The target was a STAS/SEC14 domain-containing protein from Phototrophicus methaneseepsis.

Target sequence: MPVKVTRDPELPLLMATLTGEVVVEDIVEIFRRSEELMTPEDDELFRITYVGDAHTTFPEMFKAIQNATLKSGASILDQRIHTIFVGSSTWITFARNAMLQRGLEIPAFENMAMAMEYIHWRLDEATMRKQASKAQ

Starting minibinder: SKEEKLKLLSQIKEVIEEQIKEFEDKKKSKIVKTLKKLLDKVEDLMEKLENGDDDEDDEEISEKIEEIMMKFVITILDYYLYSDDDDDN

Every structure and outcome that follows was predicted by computer, and none was measured at the bench.

## Variant 1: Q11H, I76T, L81F

We began with three swaps in the starting binder, our first baseline: Q11H in helix 1, and I76T and L81F in helix 3. Q11 had rested against target P59, I76 against target F62, and L81 against target L77 and R102.

The combination was computed to be unfavorable and was dropped. H11 added target T57, T76 still met F62, and F81 lay against target T69 and R102, while binder L77 lost target A98. A small, polar threonine may have covered the F62 ring less well, though no swap could be blamed individually.

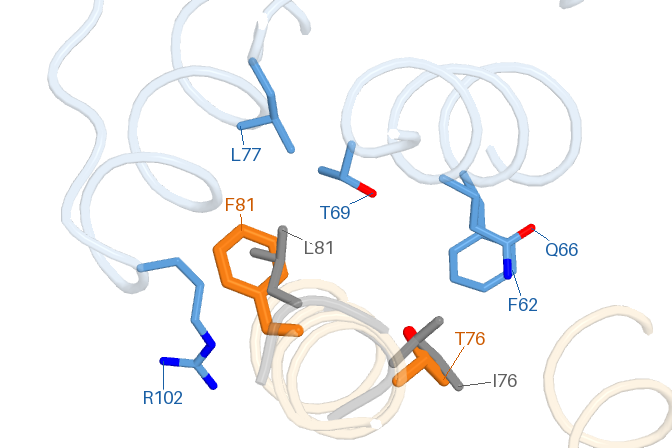
L81F and I76T near target F62, T69, L77 and R102, with old side chains gray, new ones orange and target residues blue. Here and below, any dashes link polar atoms that lie close in one sampled model; the discussion ignores those that don't recur across predictions.

## Variant 2: M69W, M70F, Y82W

Next came M69W, M70F and Y82W, all in helix 3. M69 had touched the target's aromatic F58, W91 and F94. M70 had lain along target F94, N97, A98 and Q101, and Y82 had only grazed target R102.

This was predicted to be severely damaging, and the binder could no longer be placed reliably on the target. Perhaps rigid rings could not fit where flexible methionines had, but there were no trustworthy contacts to check that against.

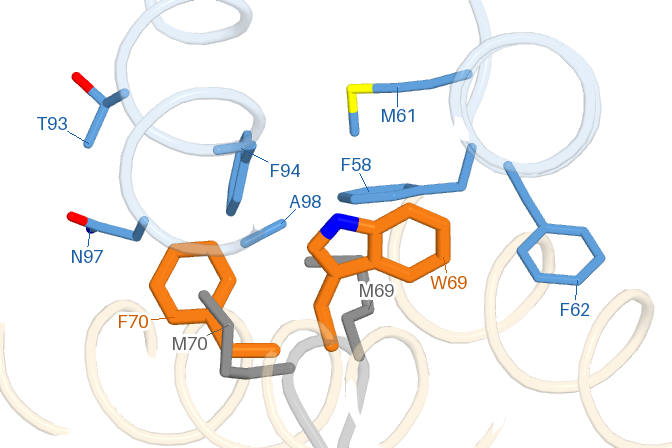
M69W and M70F among target F58, F62, F94, N97 and A98.

## Variant 3: L8F, M70L, D78I

This variant combined L8F, M70L and D78I. In helix 1, L8 had just brushed target F58. M70 had spanned target F94, N97, A98 and Q101, and D78 had formed a salt bridge with target R102.

Together they were computed to be strongly unfavorable. F8 reached target F58 and W91, binder L70 kept its predecessor's partners except Q101, and I78 had no stable partner. Binder M69 also lost W91, and binder I74 lost A98 and R102. Crowding near W91 or a looser hold on R102 could have been responsible.

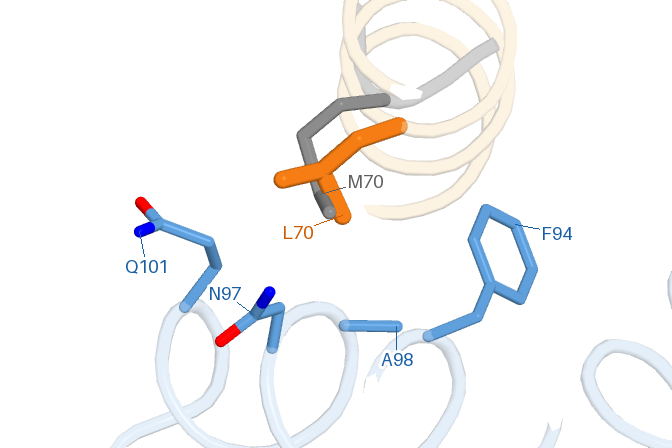
M70L beside target F94, N97, A98 and Q101.

## Variant 4: I12F

Then came a single swap in helix 1, I12F, where the isoleucine had leaned on target F58.

It was predicted to be tolerated, with no real gain, so the baseline stood. The phenylalanine met the same F58, suggesting that the site had room for a larger hydrophobic group but little more to offer it.

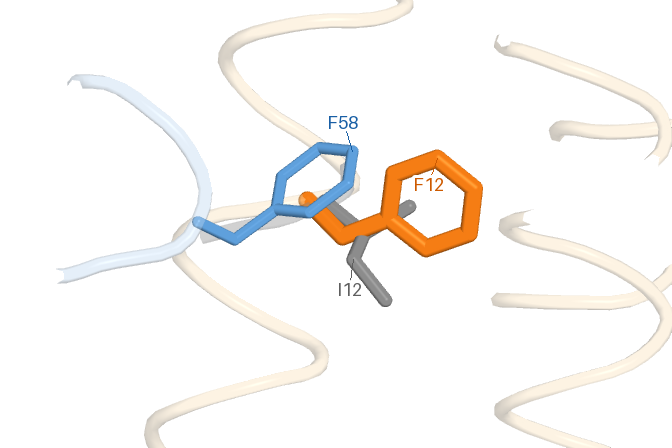
I12F next to target F58.

## Variant 5: Q19E

Farther along helix 1, Q19E put a negative charge on a side chain that had lain against target F62.

The change was computed to be neutral and was not kept. E19 still touched F62, although binder V15 lost target F58 and binder M69 lost target W91. Glutamate has nearly the shape of glutamine, which was probably enough here.

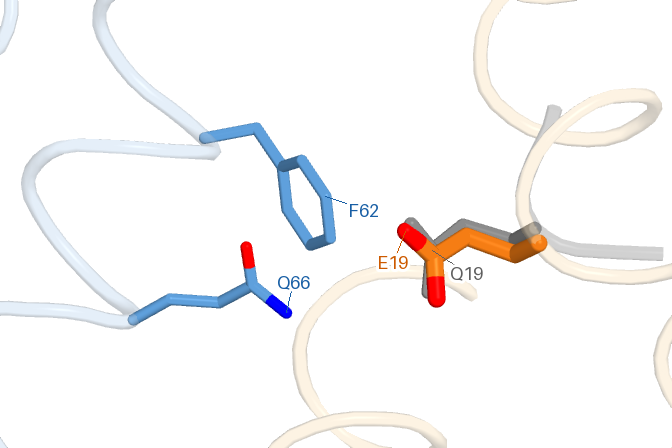
Q19E with target F62 and Q66.

## Variant 6: Q11T, M69V, Y82Q

Here the swaps were Q11T, M69V and Y82Q. Q11 had contacted target P59, M69 had sat among target F58, W91 and F94, and Y82 had skimmed target R102.

The set was predicted to be highly damaging, and no dependable arrangement of the complex emerged. One possibility was that a short, branched valine could not fill methionine's place among the rings, but the other swaps may have contributed.

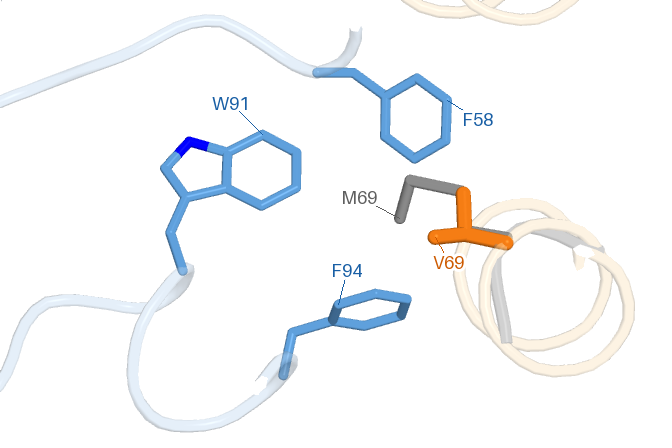
M69V, overlaid on the baseline's pose, near target F58, W91 and F94.

## Variant 7: I12T, E66D, L77V

I12T, E66D and L77V each shortened a binder side chain. I12 had touched target F58, and E66 in helix 3 had lightly met target F94. L77 had reached widely, to target I65, T69, A98, M99 and R102.

This variant was computed to be unfavorable. T12 and D66 kept the old contacts, but V77 retained only T69, and binder V15 lost target F58. The loss of leucine's reach was a plausible cause, though it was not tested alone.

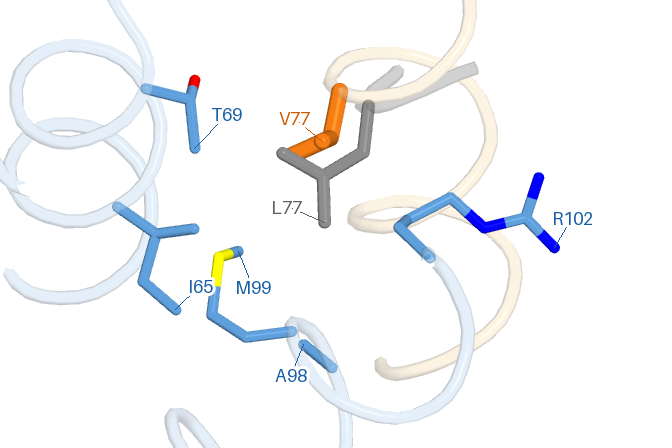
L77V facing target I65, T69, A98, M99 and R102.

## Variant 8: V15I

What would one extra carbon do? V15I enlarged a helix 1 residue that had nestled against target F58, P59 and F62.

It was predicted to be damaging, and valine stayed. I15 had the same partners, so the contacts did not explain the result. The space may simply have suited the smaller side chain.

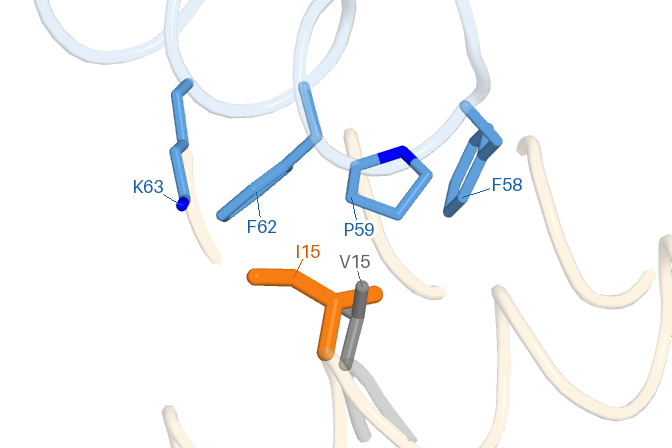
V15I with target F58, P59, F62 and K63.

## Variant 9: D78Q

D78Q removed a charge from helix 3, where the aspartate had lain against target R102 and formed a salt bridge with it.

The swap was predicted to be tolerated, leaving the baseline unchanged. Q78 made no lasting contact, and binder M69, I74 and L77 lost target W91, R102 and A98, respectively. The salt bridge apparently contributed little, as often happens when water competes for both charges.

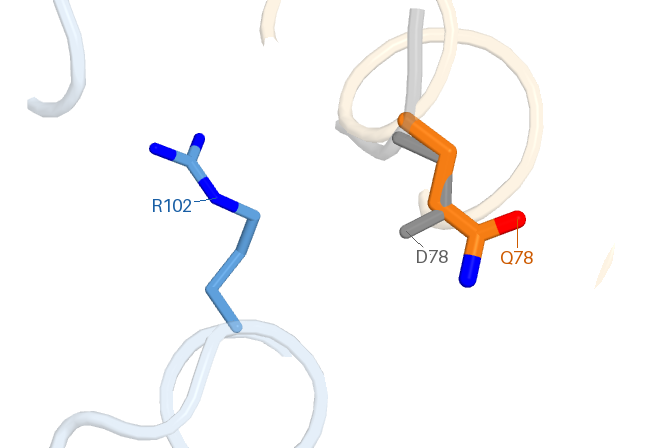
D78Q and target R102.

## Variant 10: M70L, I74N, D84R

Helix 3 next received M70L, I74N and D84R. M70 had covered target F94, N97, A98 and Q101, and I74 had pressed against target A98, Q101 and R102. D84 had no consistent partner.

The trio was predicted to be advantageous and became the baseline. Binder L70 kept F94, N97 and A98, N74 hydrogen-bonded to Q101 and R102, and R84 remained without a stable contact. Elsewhere, binder Q11 gained a hydrogen bond to the backbone of target F58, and binder E66 gained one to target N97. Binder L77 traded target I65 and A98 for target L70, and binder M69 lost target W91.

An amide can satisfy the polar ends of glutamine and arginine as isoleucine cannot, which made N74 an attractive explanation. Still, the credit belonged to the three swaps together.

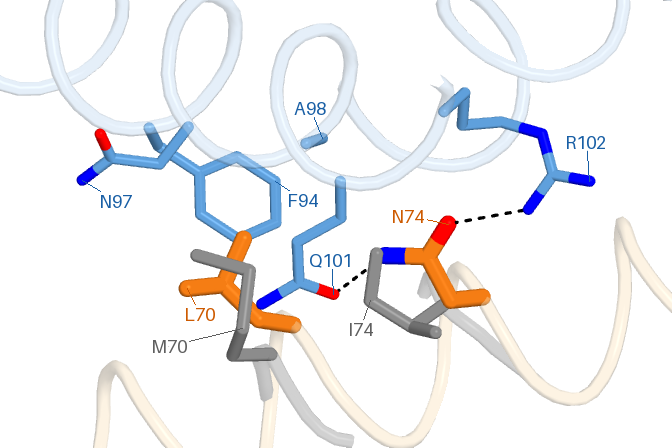
M70L and I74N along target F94, N97, A98, Q101 and R102.

## Variant 11: V15I

V15I came up again, now on the new baseline, where the valine still sat against target F58, P59 and F62.

Once more it was computed to be unfavorable. I15 kept those partners, while binder Q11 added target T57 and binder L70 added target Q101. Extra contacts therefore did not guarantee a better design, and the repeat strengthened the inference that valine fitted best.

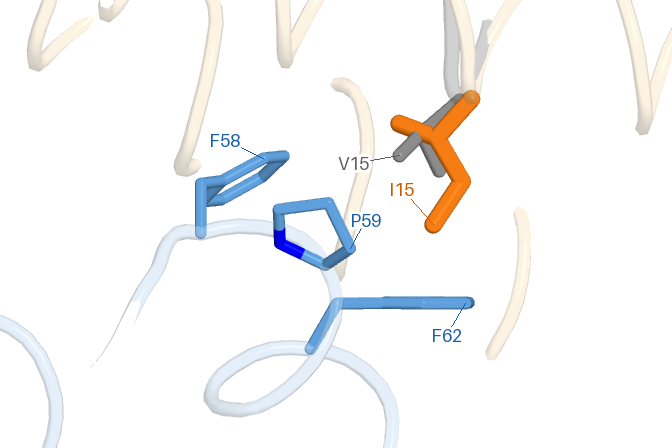
V15I against target F58, P59 and F62.

## Variant 12: F72N, N74D, I76M

This variant carried F72N, N74D and I76M in helix 3. F72 had met target F58 and F62, N74 had hydrogen-bonded to target Q101 and R102, and I76 had touched F62.

It was predicted to be very damaging. N72 scarcely reached the two rings, D74 exchanged the hydrogen bonds for a salt bridge with R102, and M76 stayed on F62. Binder V15 and Q19 both lost F62. Removing a large hydrophobic group from this aromatic patch probably cost more than a charge pair could repay.

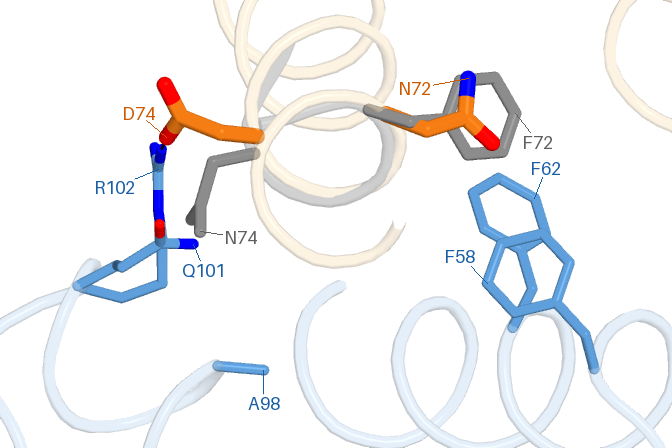
N74D and F72N with target F58, F62, Q101 and R102.

## Variant 13: M69H, L70A, F72Y

Three close neighbors in the binder changed through M69H, L70A and F72Y. M69 had contacted target F58 and F94, L70 had covered target F94, N97 and A98, and F72 had bridged target F58 and F62.

The result was computed to be markedly unfavorable. H69 touched F62 and F94, A70 kept only A98, and Y72 kept only F62. Binder Q11, I12 and V15 lost their hold on F58 as well. A salt bridge appeared between binder E18 and target K63, but it seemingly could not offset the broad retreat from F58.

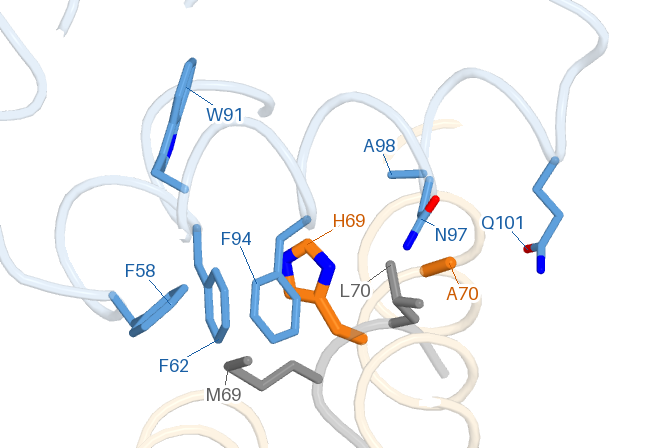
L70A and M69H near target F58, F62, F94, N97 and A98.

## Variant 14: L8V, Q11T, I76Q

Next were L8V, Q11T and I76Q. L8 had sat at the fringe of target F58 and W91. Q11 had touched target P59 and bonded to the F58 backbone, and I76 had rested on target F62.

These swaps were predicted to be severely damaging, and the binder's position became too uncertain to interpret. Threonine may have been too short for the backbone bond, or glutamine too polar for F62, but both ideas remained guesses.

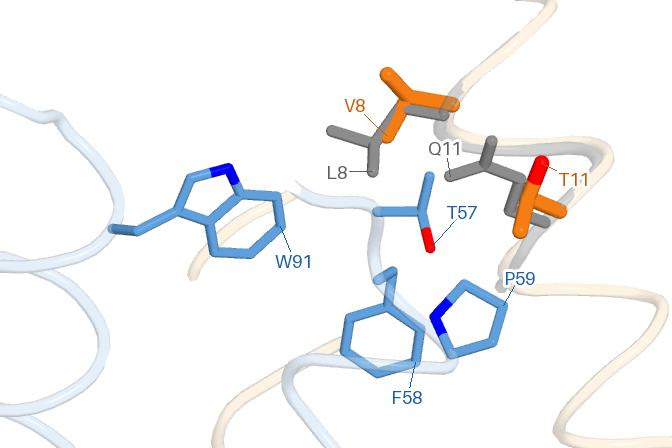
Q11T and L8V, overlaid on the baseline's pose, beside target T57, F58, P59 and W91.

## Variant 15: M69V, N74I, I76M

N74I restored the original isoleucine, alongside M69V and I76M. N74 had bonded to target Q101 and R102, M69 had touched target F58 and F94, and I76 had met target F62.

The combination was computed to be highly unfavorable. All three new residues touched those same partners, but I74 could not make the hydrogen bonds, and the bonds from binder Q11 and E66 vanished too. That was consistent with a useful role for N74, although the shorter V69 could also have mattered.

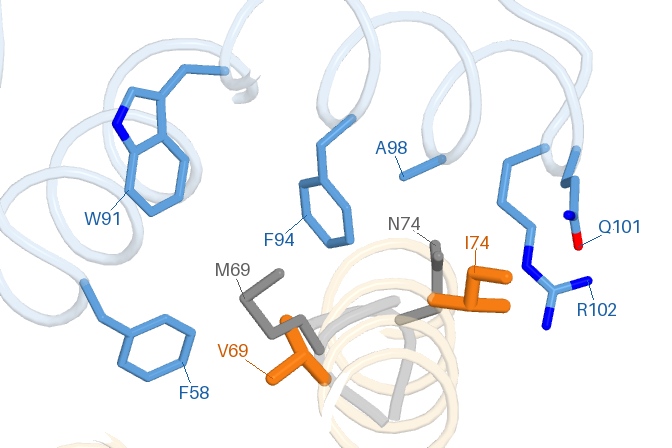
N74I and M69V with target F58, F94, Q101 and R102.

## Variant 16: L8M, L77D, L81M

Three binder leucines were replaced in L8M, L77D and L81M. L8 had grazed target F58 and W91, L77 had contacted target Q66, T69, L70 and R102, and L81 had also touched the target's L70.

This was predicted to be heavily damaging. M8 met W91 and M81 met R102, but D77 found no stable partner, and binder N74 lost its hydrogen bonds. Position 77 seemed to need hydrophobic bulk, which aspartate lacked, even with an arginine nearby to attract it.

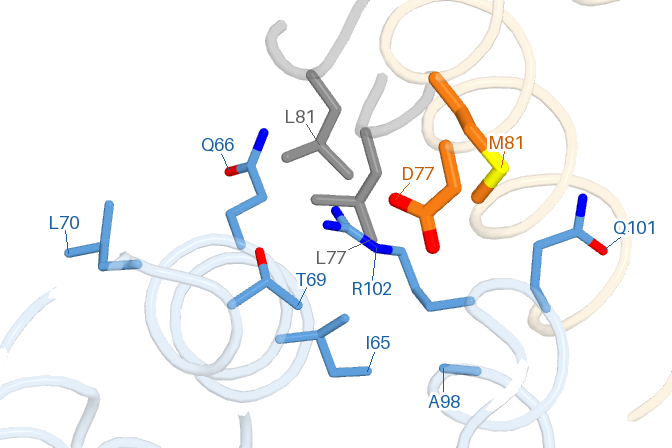
L77D and L81M near target Q66, T69, L70 and R102.

## Variant 17: I12T, L70Y, I76F

I12T arrived with two aromatic swaps, L70Y and I76F. I12 had leaned on target F58, L70 on target F94, N97 and A98, and I76 on target F62.

The variant was computed to be strongly unfavorable. Each position kept its partners, and F76 added target Q66. However, binder V15 lost F58, and the hydrogen bonds from binder Q11 and E66 disappeared. The larger rings may have nudged the helices out of place.

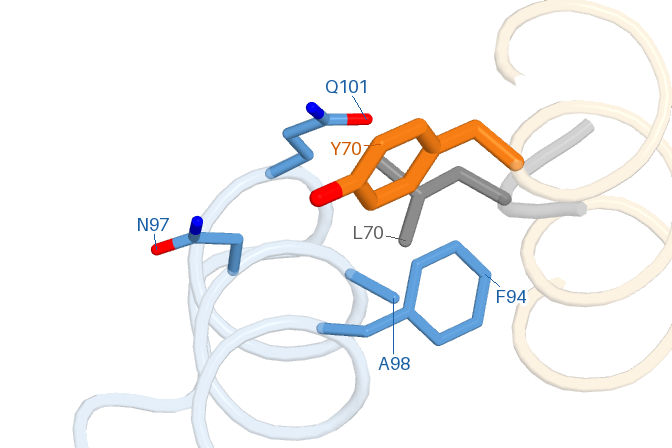
L70Y beside target F94, N97, A98 and Q101.

## Variant 18: M69R

M69R changed only the methionine that had lain against target F58 and F94.

On its own, it was predicted to be severely damaging. R69 still reached both rings, and binder L77 gained target I65, but binder V15 lost F58 and binder Q11 and E66 lost their hydrogen bonds. Arginine is long and flexible too, so the likely problem was its bulky, charged tip in a hydrophobic site.

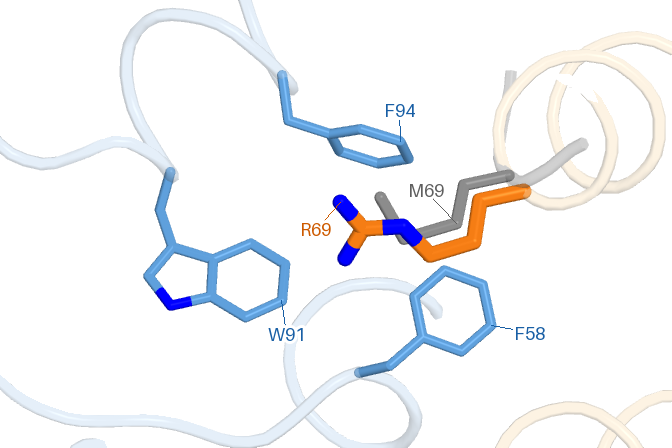
M69R among target F58, W91 and F94.

## Variant 19: E66M

E66M replaced the helix 3 glutamate that had hydrogen-bonded to target N97.

This swap was computed to be favorable and was kept. M66 gave up the hydrogen bond and settled against target T93 and F94. It probably extended the hydrophobic cover that binder M69 and L70 gave F94, which appeared to be worth more than the polar bond.

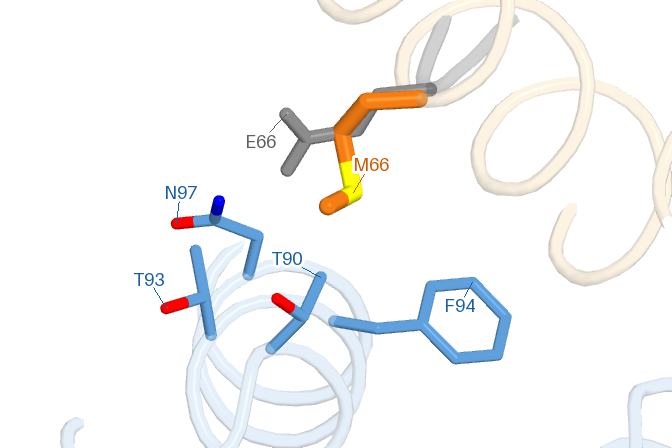
E66M with target T90, T93, F94 and N97.

## What the predictions favored

The best design carried E66M, M70L, I74N and D84R. It was computed to be far more favorable than the start, with a confidently predicted interface.

Final sequence: SKEEKLKLLSQIKEVIEEQIKEFEDKKKSKIVKTLKKLLDKVEDLMEKLENGDDDEDDEEISEKIMEIMLKFVNTILDYYLYSRDDDDN

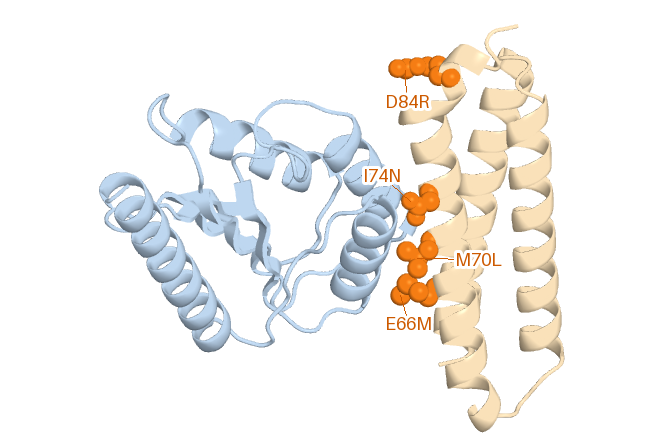
The whole final complex, with the target pale blue, the binder pale orange and side chains that differ from the start as orange spheres.

The predictions favored close hydrophobic cover of the target's F58, F62 and F94. Binder I12, V15, F72 and I76 covered the F58 and F62 patch, with Q11 bonding to the F58 backbone. Position 12 tolerated phenylalanine, whereas position 15 preferred valine to isoleucine. Around F94, the favored set was binder M66, M69 and L70, with single swaps supporting both methionines.

Toward target Q101 and R102, the predictions favored a hydrogen-bonding asparagine at binder position 74, next to a leucine at 77 that reached target T69 and L70. Both lessons rested on combined swaps. Charge at binder positions 19 and 78 seemed to matter little.

The clearest things to avoid in the binder were arginine at 69 and extra bulk at 15. Less certainly, because the swaps came in groups, the predictions also disfavored rings at 69 or 70, shorter side chains at 69 or 77, and polar replacements at 72 or 76.